The target was a universal stress protein from Salinigranum halophilum.

Target sequence: MGDLALVAYDGSPLAQRALEYALRKFPDDDLLVFYVVDPVYAVYEAEFGGPAQAKRWPDDVADVSTRLLEEAKSTAADHAGDVTTASATGKPERKILEAVDEYDADAVVMGSHGRTGVSRLVMGSTAEAVMRHSPVPVTVVR

Starting minibinder: ERALTEEELVEIARDVLRSLGMFSDEEIEEIIEEFRRNIRGEGVLFLDESFSSLNAAGLRLRSGYALIVIPLPEGADVVVPIKLR

Co-folded model of the target and the binder:
């Protein structure tokens, strides 16, 4: 009864592809869709708001988390295994690794790049840190 | 002990692929064929500063363990850290 895959999800296109990949390749496994709120990223996603946006981010973050997790549950609506959702606030790589231990996940699925969308030829810092320290296999979707 | 051989790396990769439950035996052997080409060419391998013998293309090890990267079909890779002794 240990077939639980943790899907790291931030709503980015690669995270969406990672979720869809997990649904195809782990059709009978339970999935934990796990969203990490990075306070630094929330502030600097500020092409829409800047410092004023940062002052209101607790409410905006809760709204974003709710919408992202509802989107993920809708994408996974026909999944045969149980799909649960959870979130945490902090450094994504640290919280993902803590969640692997907390929920006894047997695998991690994540995108190769986060929301920043840097070079497609390099691995994102979150993915690299998770791969380096994960006690379970990590599937990285491009 | 000694550095892992190609055969040992292949067996680790095969075991990981079986544990994932995503692939038939035939698909696993196709993935393994690609993995062997990576070991022999510019592919990823393990690295230990005391025992390193192969290039970990695109990966850097800092703490005495190796990352094994197994390319999968459809734009994914499975990565497993191995702690070196």
């Amino acid at each position: 009864m240990g077939d639980l895959a943790l899907v790291a999800y931030d709503g980015s296109p690669l995270a969406q592809r990672a979720l869809e990949y997990a649904l195809r390749k782990f059709p009978d496994d339970d999935l934990l869709v796990f969203y990490v709120v990075d306070p630094v990223y929330a502030v600097y996603e500020a092409e829409f708001g800047g410092p004023a946006q940062a002052k209101r981010w607790p409410d905006d973050v809760a709204d974003v988390s709710t919408r992202l997790l509802e989107e993920a549950k809708s994408t996974a609506a026909d999944h045969a295994g149980d799909v649960t959702t959870a979130s945490a606030t902090g450094k994504p790589e640290r919280k993902i690794l803590e969640a692997v231990d907390e929920y006894d996940a047997d695998a991690v699925v994540m995108g190769s790049h986060g929301r920043t969308g840097v070079s497609r030829l390099v691995m994102g810092s979150t993915a690299e840190a998770v791969m380096r320290h994960s006690p379970v296999p990590v599937t990285v979707v491009r | 002990e000694r550095a892992l051989t190609e055969e040992e790396l292949v067996e680790i990769a095969r075991d990981v692929l079986r544990s994932l439950g995503m692939f038939s035996d035939e698909e696993i052997e196709e993935i393994i064929e690609e993995f062997r080409r990576n070991i022999r060419g510019e592919g990823v391998l393990f690295l230990d500063e005391s025992f390193s013998s192969l290039n970990a293309a695109g990966l850097r090890l800092r703490s005495g363990y190796a990352l094994i990267v197994i390319p999968l079909p459809e734009g994914a890779d499975v990565v497993v850290p191995i702690k070196l002794r």

All structures and effects on binding described here were predicted by computer, not measured in a laboratory.

The first candidate put phenylalanine in place of the binder's Leu61, glutamate in place of Asp77 and glutamine in place of Pro81. Asp77 had a backbone hydrogen bond with target Val140 and a salt bridge with Arg142. Pro81 grazed target Met131 and Arg132, and Leu61 had no lasting contact. The predicted verdict was a greatly impaired binder with no reliable placement, so the starting design remained the baseline. Glutamate keeps aspartate's charge, but its extra length may have misaligned the salt bridge.

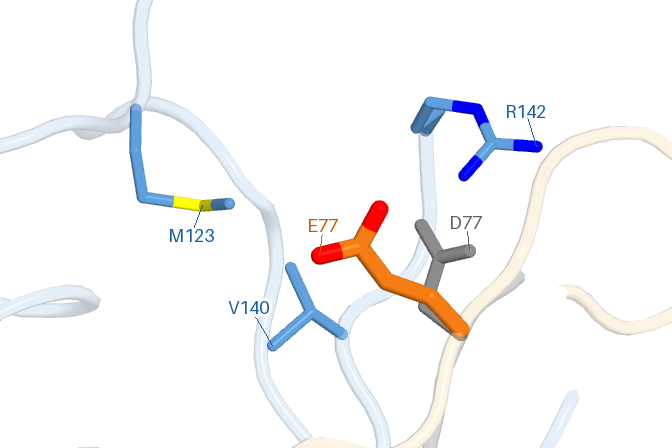
Glutamate (orange) in place of Asp77 (gray), overlaid on the baseline pose, with target Met123, Val140 and Arg142 (blue). Dashes in these pictures mark polar contacts in a single prediction; the text counts only contacts that most of the models share.

Next came glutamine in place of Met22, a loop residue resting against target Lys25 and Phe26, and arginine in place of Pro81, on the third strand beside target Met131 and Arg132. Against the baseline, this was predicted to be a far better binder, and both changes were kept. Gln22 retained methionine's partners, while Arg81 reached target His133. The binder shifted, bringing its Phe51 against target Glu128 and Arg132; that arginine also gained a backbone hydrogen bond from binder Glu49 and lost binder Tyr65. Removing proline, which suits strands poorly, may have helped, though neither change was tried alone.

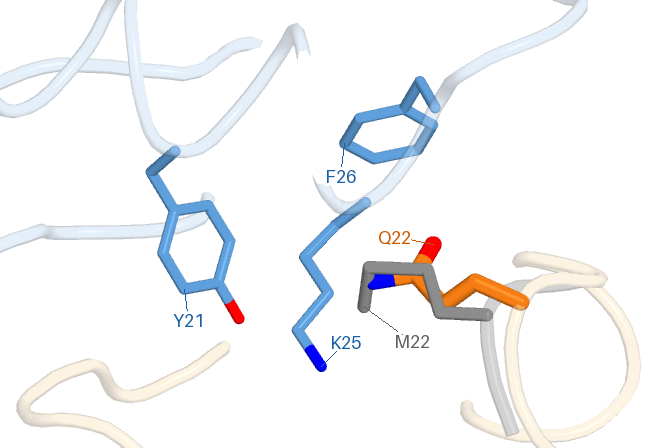
Glutamine in place of Met22, with target Tyr21, Lys25 and Phe26.

The third strand then received tyrosine in place of Gly75 and histidine in place of Ala76. The glycine had shared a backbone hydrogen bond with target Arg142, and the alanine had sat against target Tyr21 and Val141. Introducing the pair sharply lowered predicted affinity, and no trustworthy complex emerged. Two rings may have been too bulky for positions so close to the target.

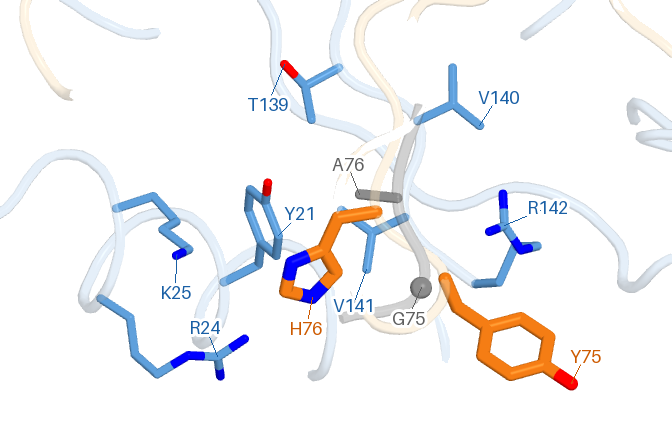
Tyrosine and histidine in place of Gly75 and Ala76, overlaid on the baseline pose, with target Tyr21, Val141 and Arg142.

Another candidate carried glutamine in place of Ser53 and tyrosines in place of Leu67 and Val79. Ser53, in a loop, had hydrogen-bonded to target Arg120, and Leu67, on the second strand, had touched target Met131 and Arg132. Val79 had met target Met131 and paired with the backbone of Val138. The computed verdict was an impaired binder. Both tyrosines kept the old contacts, with Tyr67 adding a hydrogen bond to target Arg132's backbone and Tyr79 reaching target Met123 and Val140. Gln53 lost its partner, however, and that loss or the bulk of the rings may have outweighed the gains.

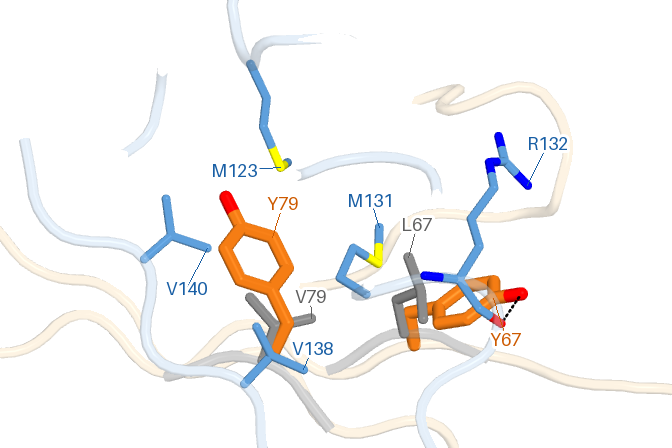
Tyrosines in place of Val79 and Leu67, with target Met123, Met131, Arg132 and Val140.

Glutamine in place of Leu45 was combined with valine in place of Leu67 and leucine in place of Ala76. Leu45 had no regular partner, Leu67 had lain against target Met131 and Arg132, and Ala76 against target Tyr21 and Val141. The prediction was a far poorer binder than the baseline, with no dependable position on the target. Leucine may have crowded position 76, or valine fallen short at 67.

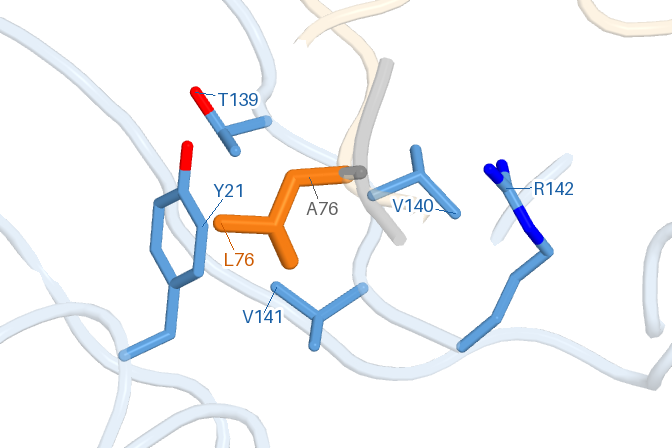
Leucine in place of Ala76, overlaid on the baseline pose, with target Tyr21 and Val141.

The next pair was isoleucine in place of Gly75, the backbone partner of target Arg142, and glutamine in place of Arg81, which had leaned on target His133. These changes greatly reduced modelled affinity and left the binding geometry uncertain. A branched side chain may fit badly where glycine sat, and glutamine lacks arginine's reach and charge.

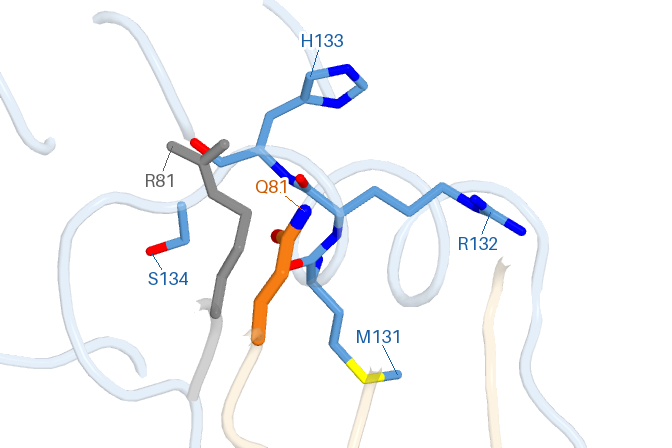
Glutamine in place of Arg81, overlaid on the baseline pose, with target His133 and Ser134.

Aspartate in place of Leu67 came with isoleucine in place of Leu72 and threonine in place of Asp77. On the target, Leu67 had contacted Met131 and Arg132, Leu72 had brushed Tyr21 and Thr139, and Asp77 had bonded with Val140 and Arg142. The predicted verdict was a severely impaired binder that could not be placed with confidence. Putting a charge beside methionine and removing the salt bridge were both plausible costs.

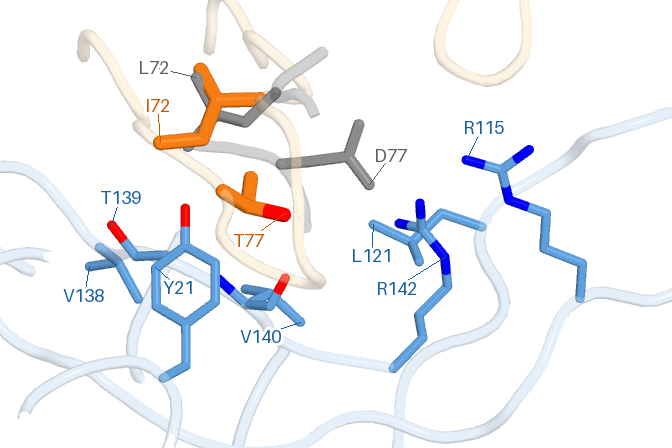
Threonine and isoleucine in place of Asp77 and Leu72, overlaid on the baseline pose, with target Tyr21, Thr139 and Arg142.

Three changes then fell on the third strand: threonine in place of Ala76, tyrosine in place of Asp77 and serine in place of Arg81. The old residues had engaged target Tyr21 and Val141, Val140 and Arg142, and His133, respectively. Compared with the baseline, the candidate was expected to bind far more weakly, and its orientation was unresolved. Losing both charged side chains may have loosened the strand.

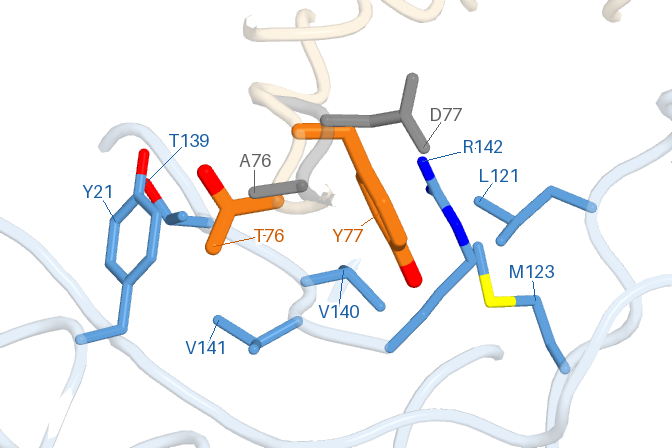
Tyrosine and threonine in place of Asp77 and Ala76, overlaid on the baseline pose, with target Tyr21, Val141 and Arg142.

On the first helix, threonine went in place of Val16 and arginine in place of Ser19, alongside valine in place of the strand's Ala76. Val16 had skimmed target Pro137, Ser19 had no persistent contact, and Ala76 had touched target Tyr21 and Val141. Introducing these raised predicted affinity, and the candidate became the baseline.

Thr16 settled against target Pro137, Arg19 lightly touched target Asp3, and Val76 kept alanine's partners. Binder Val78 gained contact with target Thr139, while the backbone hydrogen bonds from binder Glu49 and Gly75 disappeared. Valine may have filled a small hydrophobic space more fully, although the helix changes could share the credit.

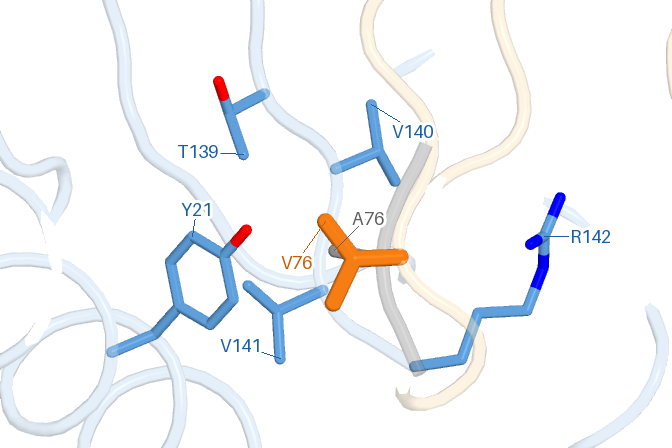
Valine in place of Ala76, with target Tyr21, Thr139 and Val141.

The following candidate had asparagine in place of Glu49, tryptophan in place of Phe51 and phenylalanine in place of Leu67. Glu49 now lacked a stable partner, its loop neighbour Phe51 lay against target Met123, Glu128 and Met131, and Leu67 against target Met131 and Arg132. The modelled verdict was an impaired binder. Asn49 only grazed target Glu128 and Arg132, Trp51 found no new partners, and Phe67 lost target Met131. A rigid ring at 67 may follow this surface less well than leucine.

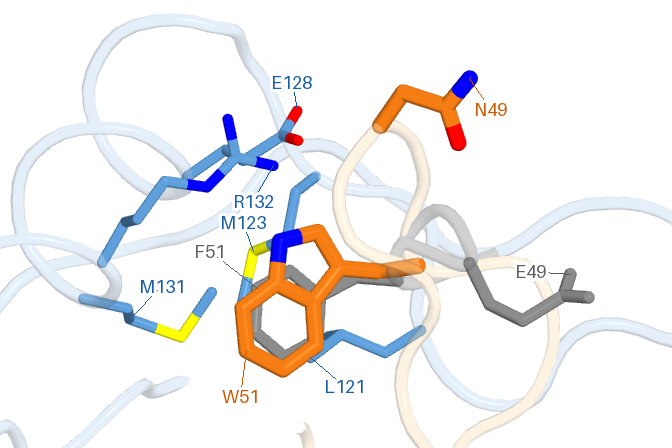
Tryptophan and asparagine in place of Phe51 and Glu49, with target Met123, Glu128, Met131 and Arg132.

Isoleucine in place of Asp77 was paired with leucine in place of Val79, replacing the side chains that met target Arg142 and Met131. Against the baseline, this was predicted to be a poorer binder. Both backbone hydrogen bonds survived, binder Ile77 and Leu47 reached target Leu121, and Leu79 added target Val140. But the salt bridge was gone, as was binder Leu67's contact with target Arg132. The added hydrophobic contact apparently did not compensate.

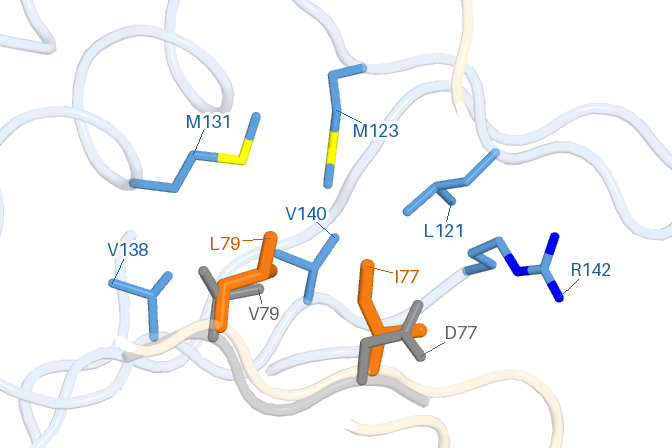
Leucine and isoleucine in place of Val79 and Asp77, with target Leu121, Met131, Val140 and Arg142.

Two loop changes followed: leucine in place of Phe23, which had brushed target Tyr21 and Lys25, and lysine in place of Glu49, which had no consistent contact. Together they lowered predicted affinity steeply. Neither new residue held on to the target. Binder Val78 lost target Thr139, and binder Gly75 regained its backbone bond with target Arg142. These small differences do not explain so large a drop.

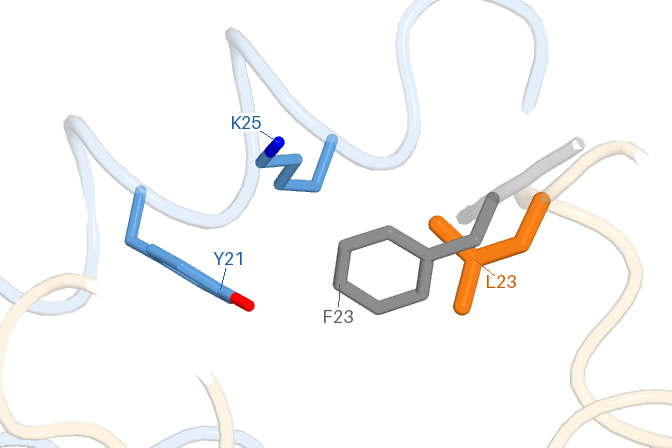
Leucine in place of Phe23, with target Tyr21 and Lys25.

Leucine in place of Phe23, near target Tyr21 and Lys25, was also tried with glutamate in place of Arg81. By now the arginine both touched target His133 and hydrogen-bonded to the backbone of Ser134. The computed verdict was a heavily impaired binder without a credible docking position. Glutamate's side chain cannot donate that hydrogen bond, though the leucine may also have contributed.

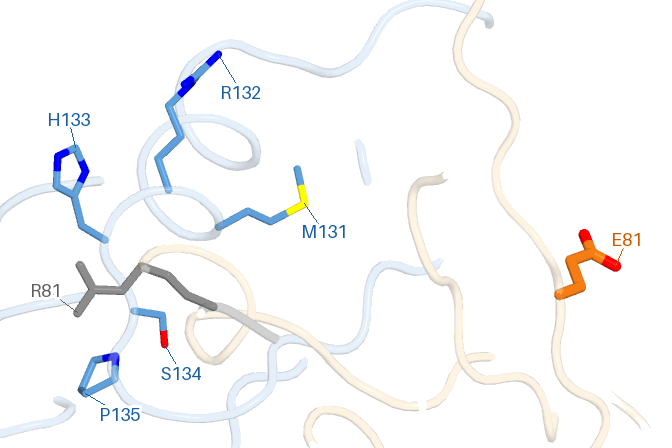
Glutamate in place of Arg81, overlaid on the baseline pose, with target His133 and Ser134.

Then came valine in place of Phe23, tyrosine in place of Val76 and phenylalanine in place of Val78. On the target, Phe23 had skimmed Tyr21 and Lys25, Val76 had fitted against Tyr21 and Val141, and Val78 against Thr139. Predicted binding fell far below the baseline, with no convincing arrangement of the complex. The aromatic rings may have held the strand too far away for backbone pairing.

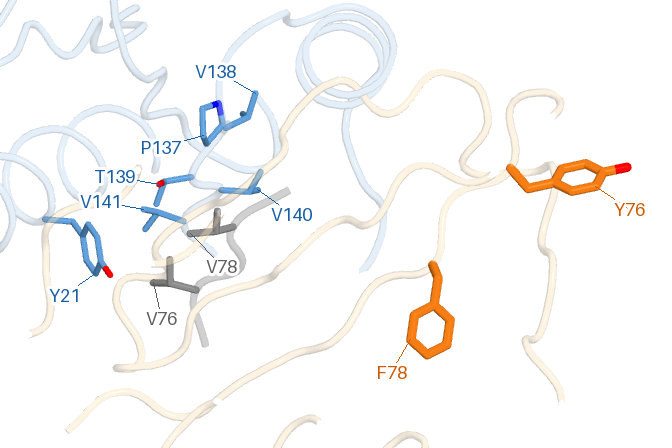
Tyrosine and phenylalanine in place of Val76 and Val78, overlaid on the baseline pose, with target Tyr21, Thr139 and Val141.

Arginine in place of Glu1 accompanied tyrosine in place of Asp77 and serine in place of Arg81. Glu1 had no lasting contact, whereas Asp77 had held target Val140 and Arg142, and Arg81 target His133 and Ser134. Introducing the three cut expected affinity drastically, and the binder shifted. Arg1 found no partner, Tyr77 kept the backbone bond but merely rested against target Arg142, and Ser81 bonded to target Arg132's backbone. These were probably weak substitutes for the salt bridge and arginine's long reach.

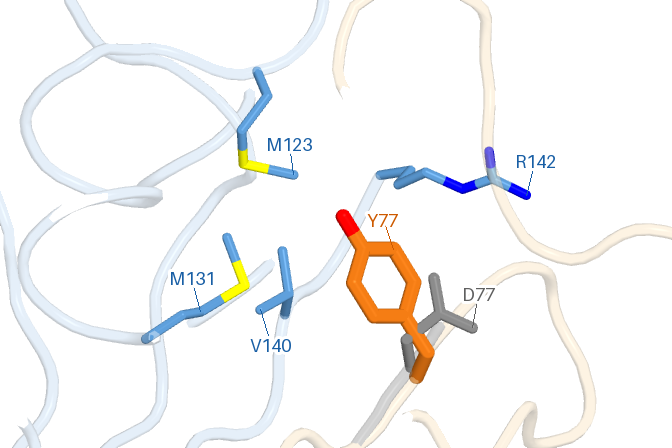
Tyrosine in place of Asp77, with target Val140 and Arg142.

A further candidate used leucine in place of Val76, glutamine in place of Val78 and methionine in place of Arg81. The valines had covered target Tyr21, Val141 and Thr139, and the arginine target His133 and Ser134. The predicted verdict was a greatly impaired binder whose placement was unclear. Leucine may have been too long at 76, and methionine cannot supply arginine's side-chain hydrogen bond.

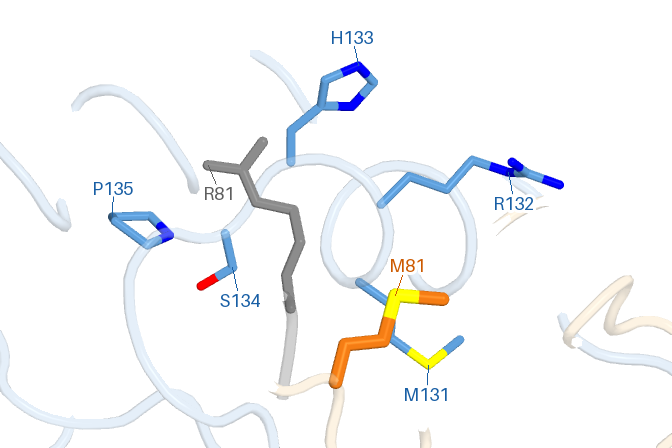
Methionine in place of Arg81, overlaid on the baseline pose, with target His133 and Ser134.

In the loops, methionine went back in place of Gln22, with proline in place of Phe46 and tyrosine in place of Leu47. Gln22 had hydrogen-bonded to target Tyr21 and touched Lys25 and Phe26; the other two had no regular partners. Against the baseline, this was predicted to be a better binder, and all three changes were carried forward.

Met22 lay against target Lys25 and Phe26 without the hydrogen bond, and binder Phe23 settled onto that same lysine. Methionine may better suit the aromatic ring and lysine's hydrocarbon stem. Pro46 and Tyr47 made no sustained target contact, but could have helped by shaping their loop.

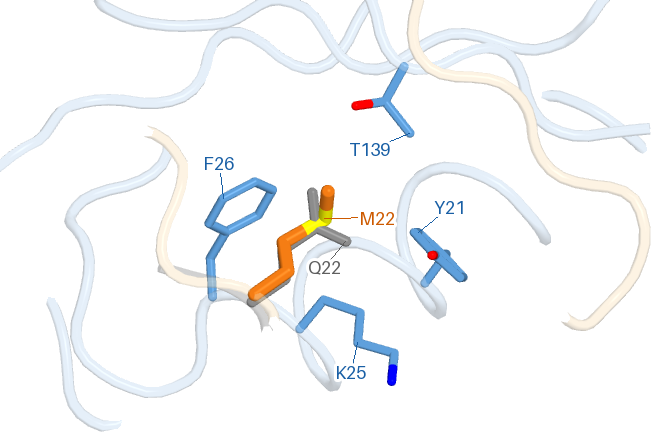
Methionine in place of Gln22, with target Tyr21, Lys25 and Phe26.

Aspartate in place of Met22 was then combined with alanine in place of Leu61 and isoleucine in place of Val79. Met22 had touched target Lys25 and Phe26, Leu61 on the first strand now met target Arg132, and Val79 had engaged target Met131 and Val138. Introducing these lowered predicted affinity, so the baseline stood.

Asp22 made backbone hydrogen bonds with target Lys25 and touched Pro27, but left Phe26. Ala61 lost its contact, while Ile79 added target Val140. Binder Glu27 gained a salt bridge with target Lys25, and binder Gly75 a backbone bond with target Arg142. The lost nonpolar packing may have mattered more than the new polar bonds.

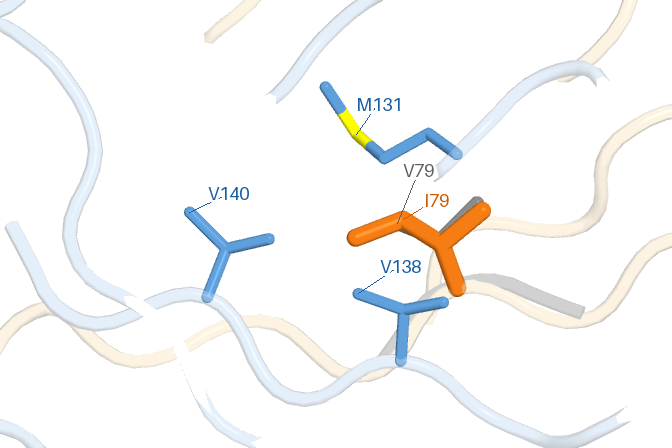
Isoleucine in place of Val79, with target Met131, Val138 and Val140.

The best design overall was the candidate that restored Met22. It differed from the start by Thr16, Arg19, Pro46, Tyr47, Val76 and Arg81, and was predicted to bind far better, with a confidently modelled interface.

Final sequence: ERALTEEELVEIARDTLRRLGMFSDEEIEEIIEEFRRNIRGEGVLPYDESFSSLNAAGLRLRSGYALIVIPLPEGVDVVVRIKLR

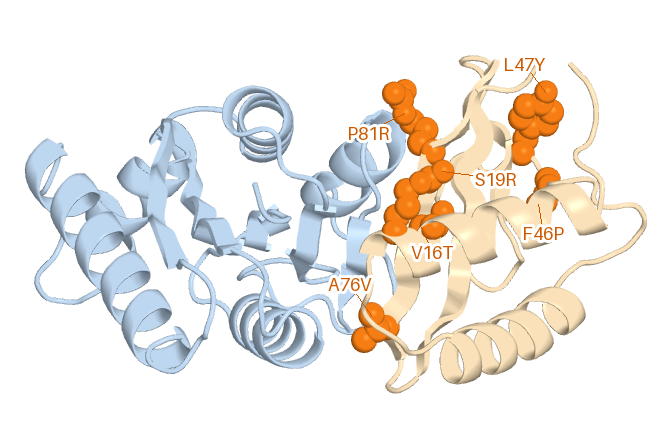
The final complex, with the target pale blue, the binder pale orange and side chains that differ from the start as orange spheres.

For this target, the predictions favor a binder strand that pairs with the backbone of target Val138 and Val140 through binder positions 79 and 77. Along it, they favor compact valines at 76, 78 and 79, aspartate at 77 for the salt bridge with target Arg142, and arginine at 81 to reach target His133 and Ser134. Nearby, binder Glu74 adds a salt bridge with target Arg24.

Mostly nonpolar side chains are favored around that strand. Binder Thr16, Leu20, Met22 and Phe23 together cover target Pro137, Phe26 and Lys25, while binder Phe51, Leu61 and Leu67 cover the target helix around Met131 and Arg132.

Because changes always came in groups, the lessons for single positions are inferences. The predictions argue against large side chains at binder positions 75, 76 and 78, anything bigger than valine at 79, a negative charge at 22, and replacing Phe23, Leu67, Asp77 or Arg81. They favor preserving a close fit and the charged anchors over simply adding contacts.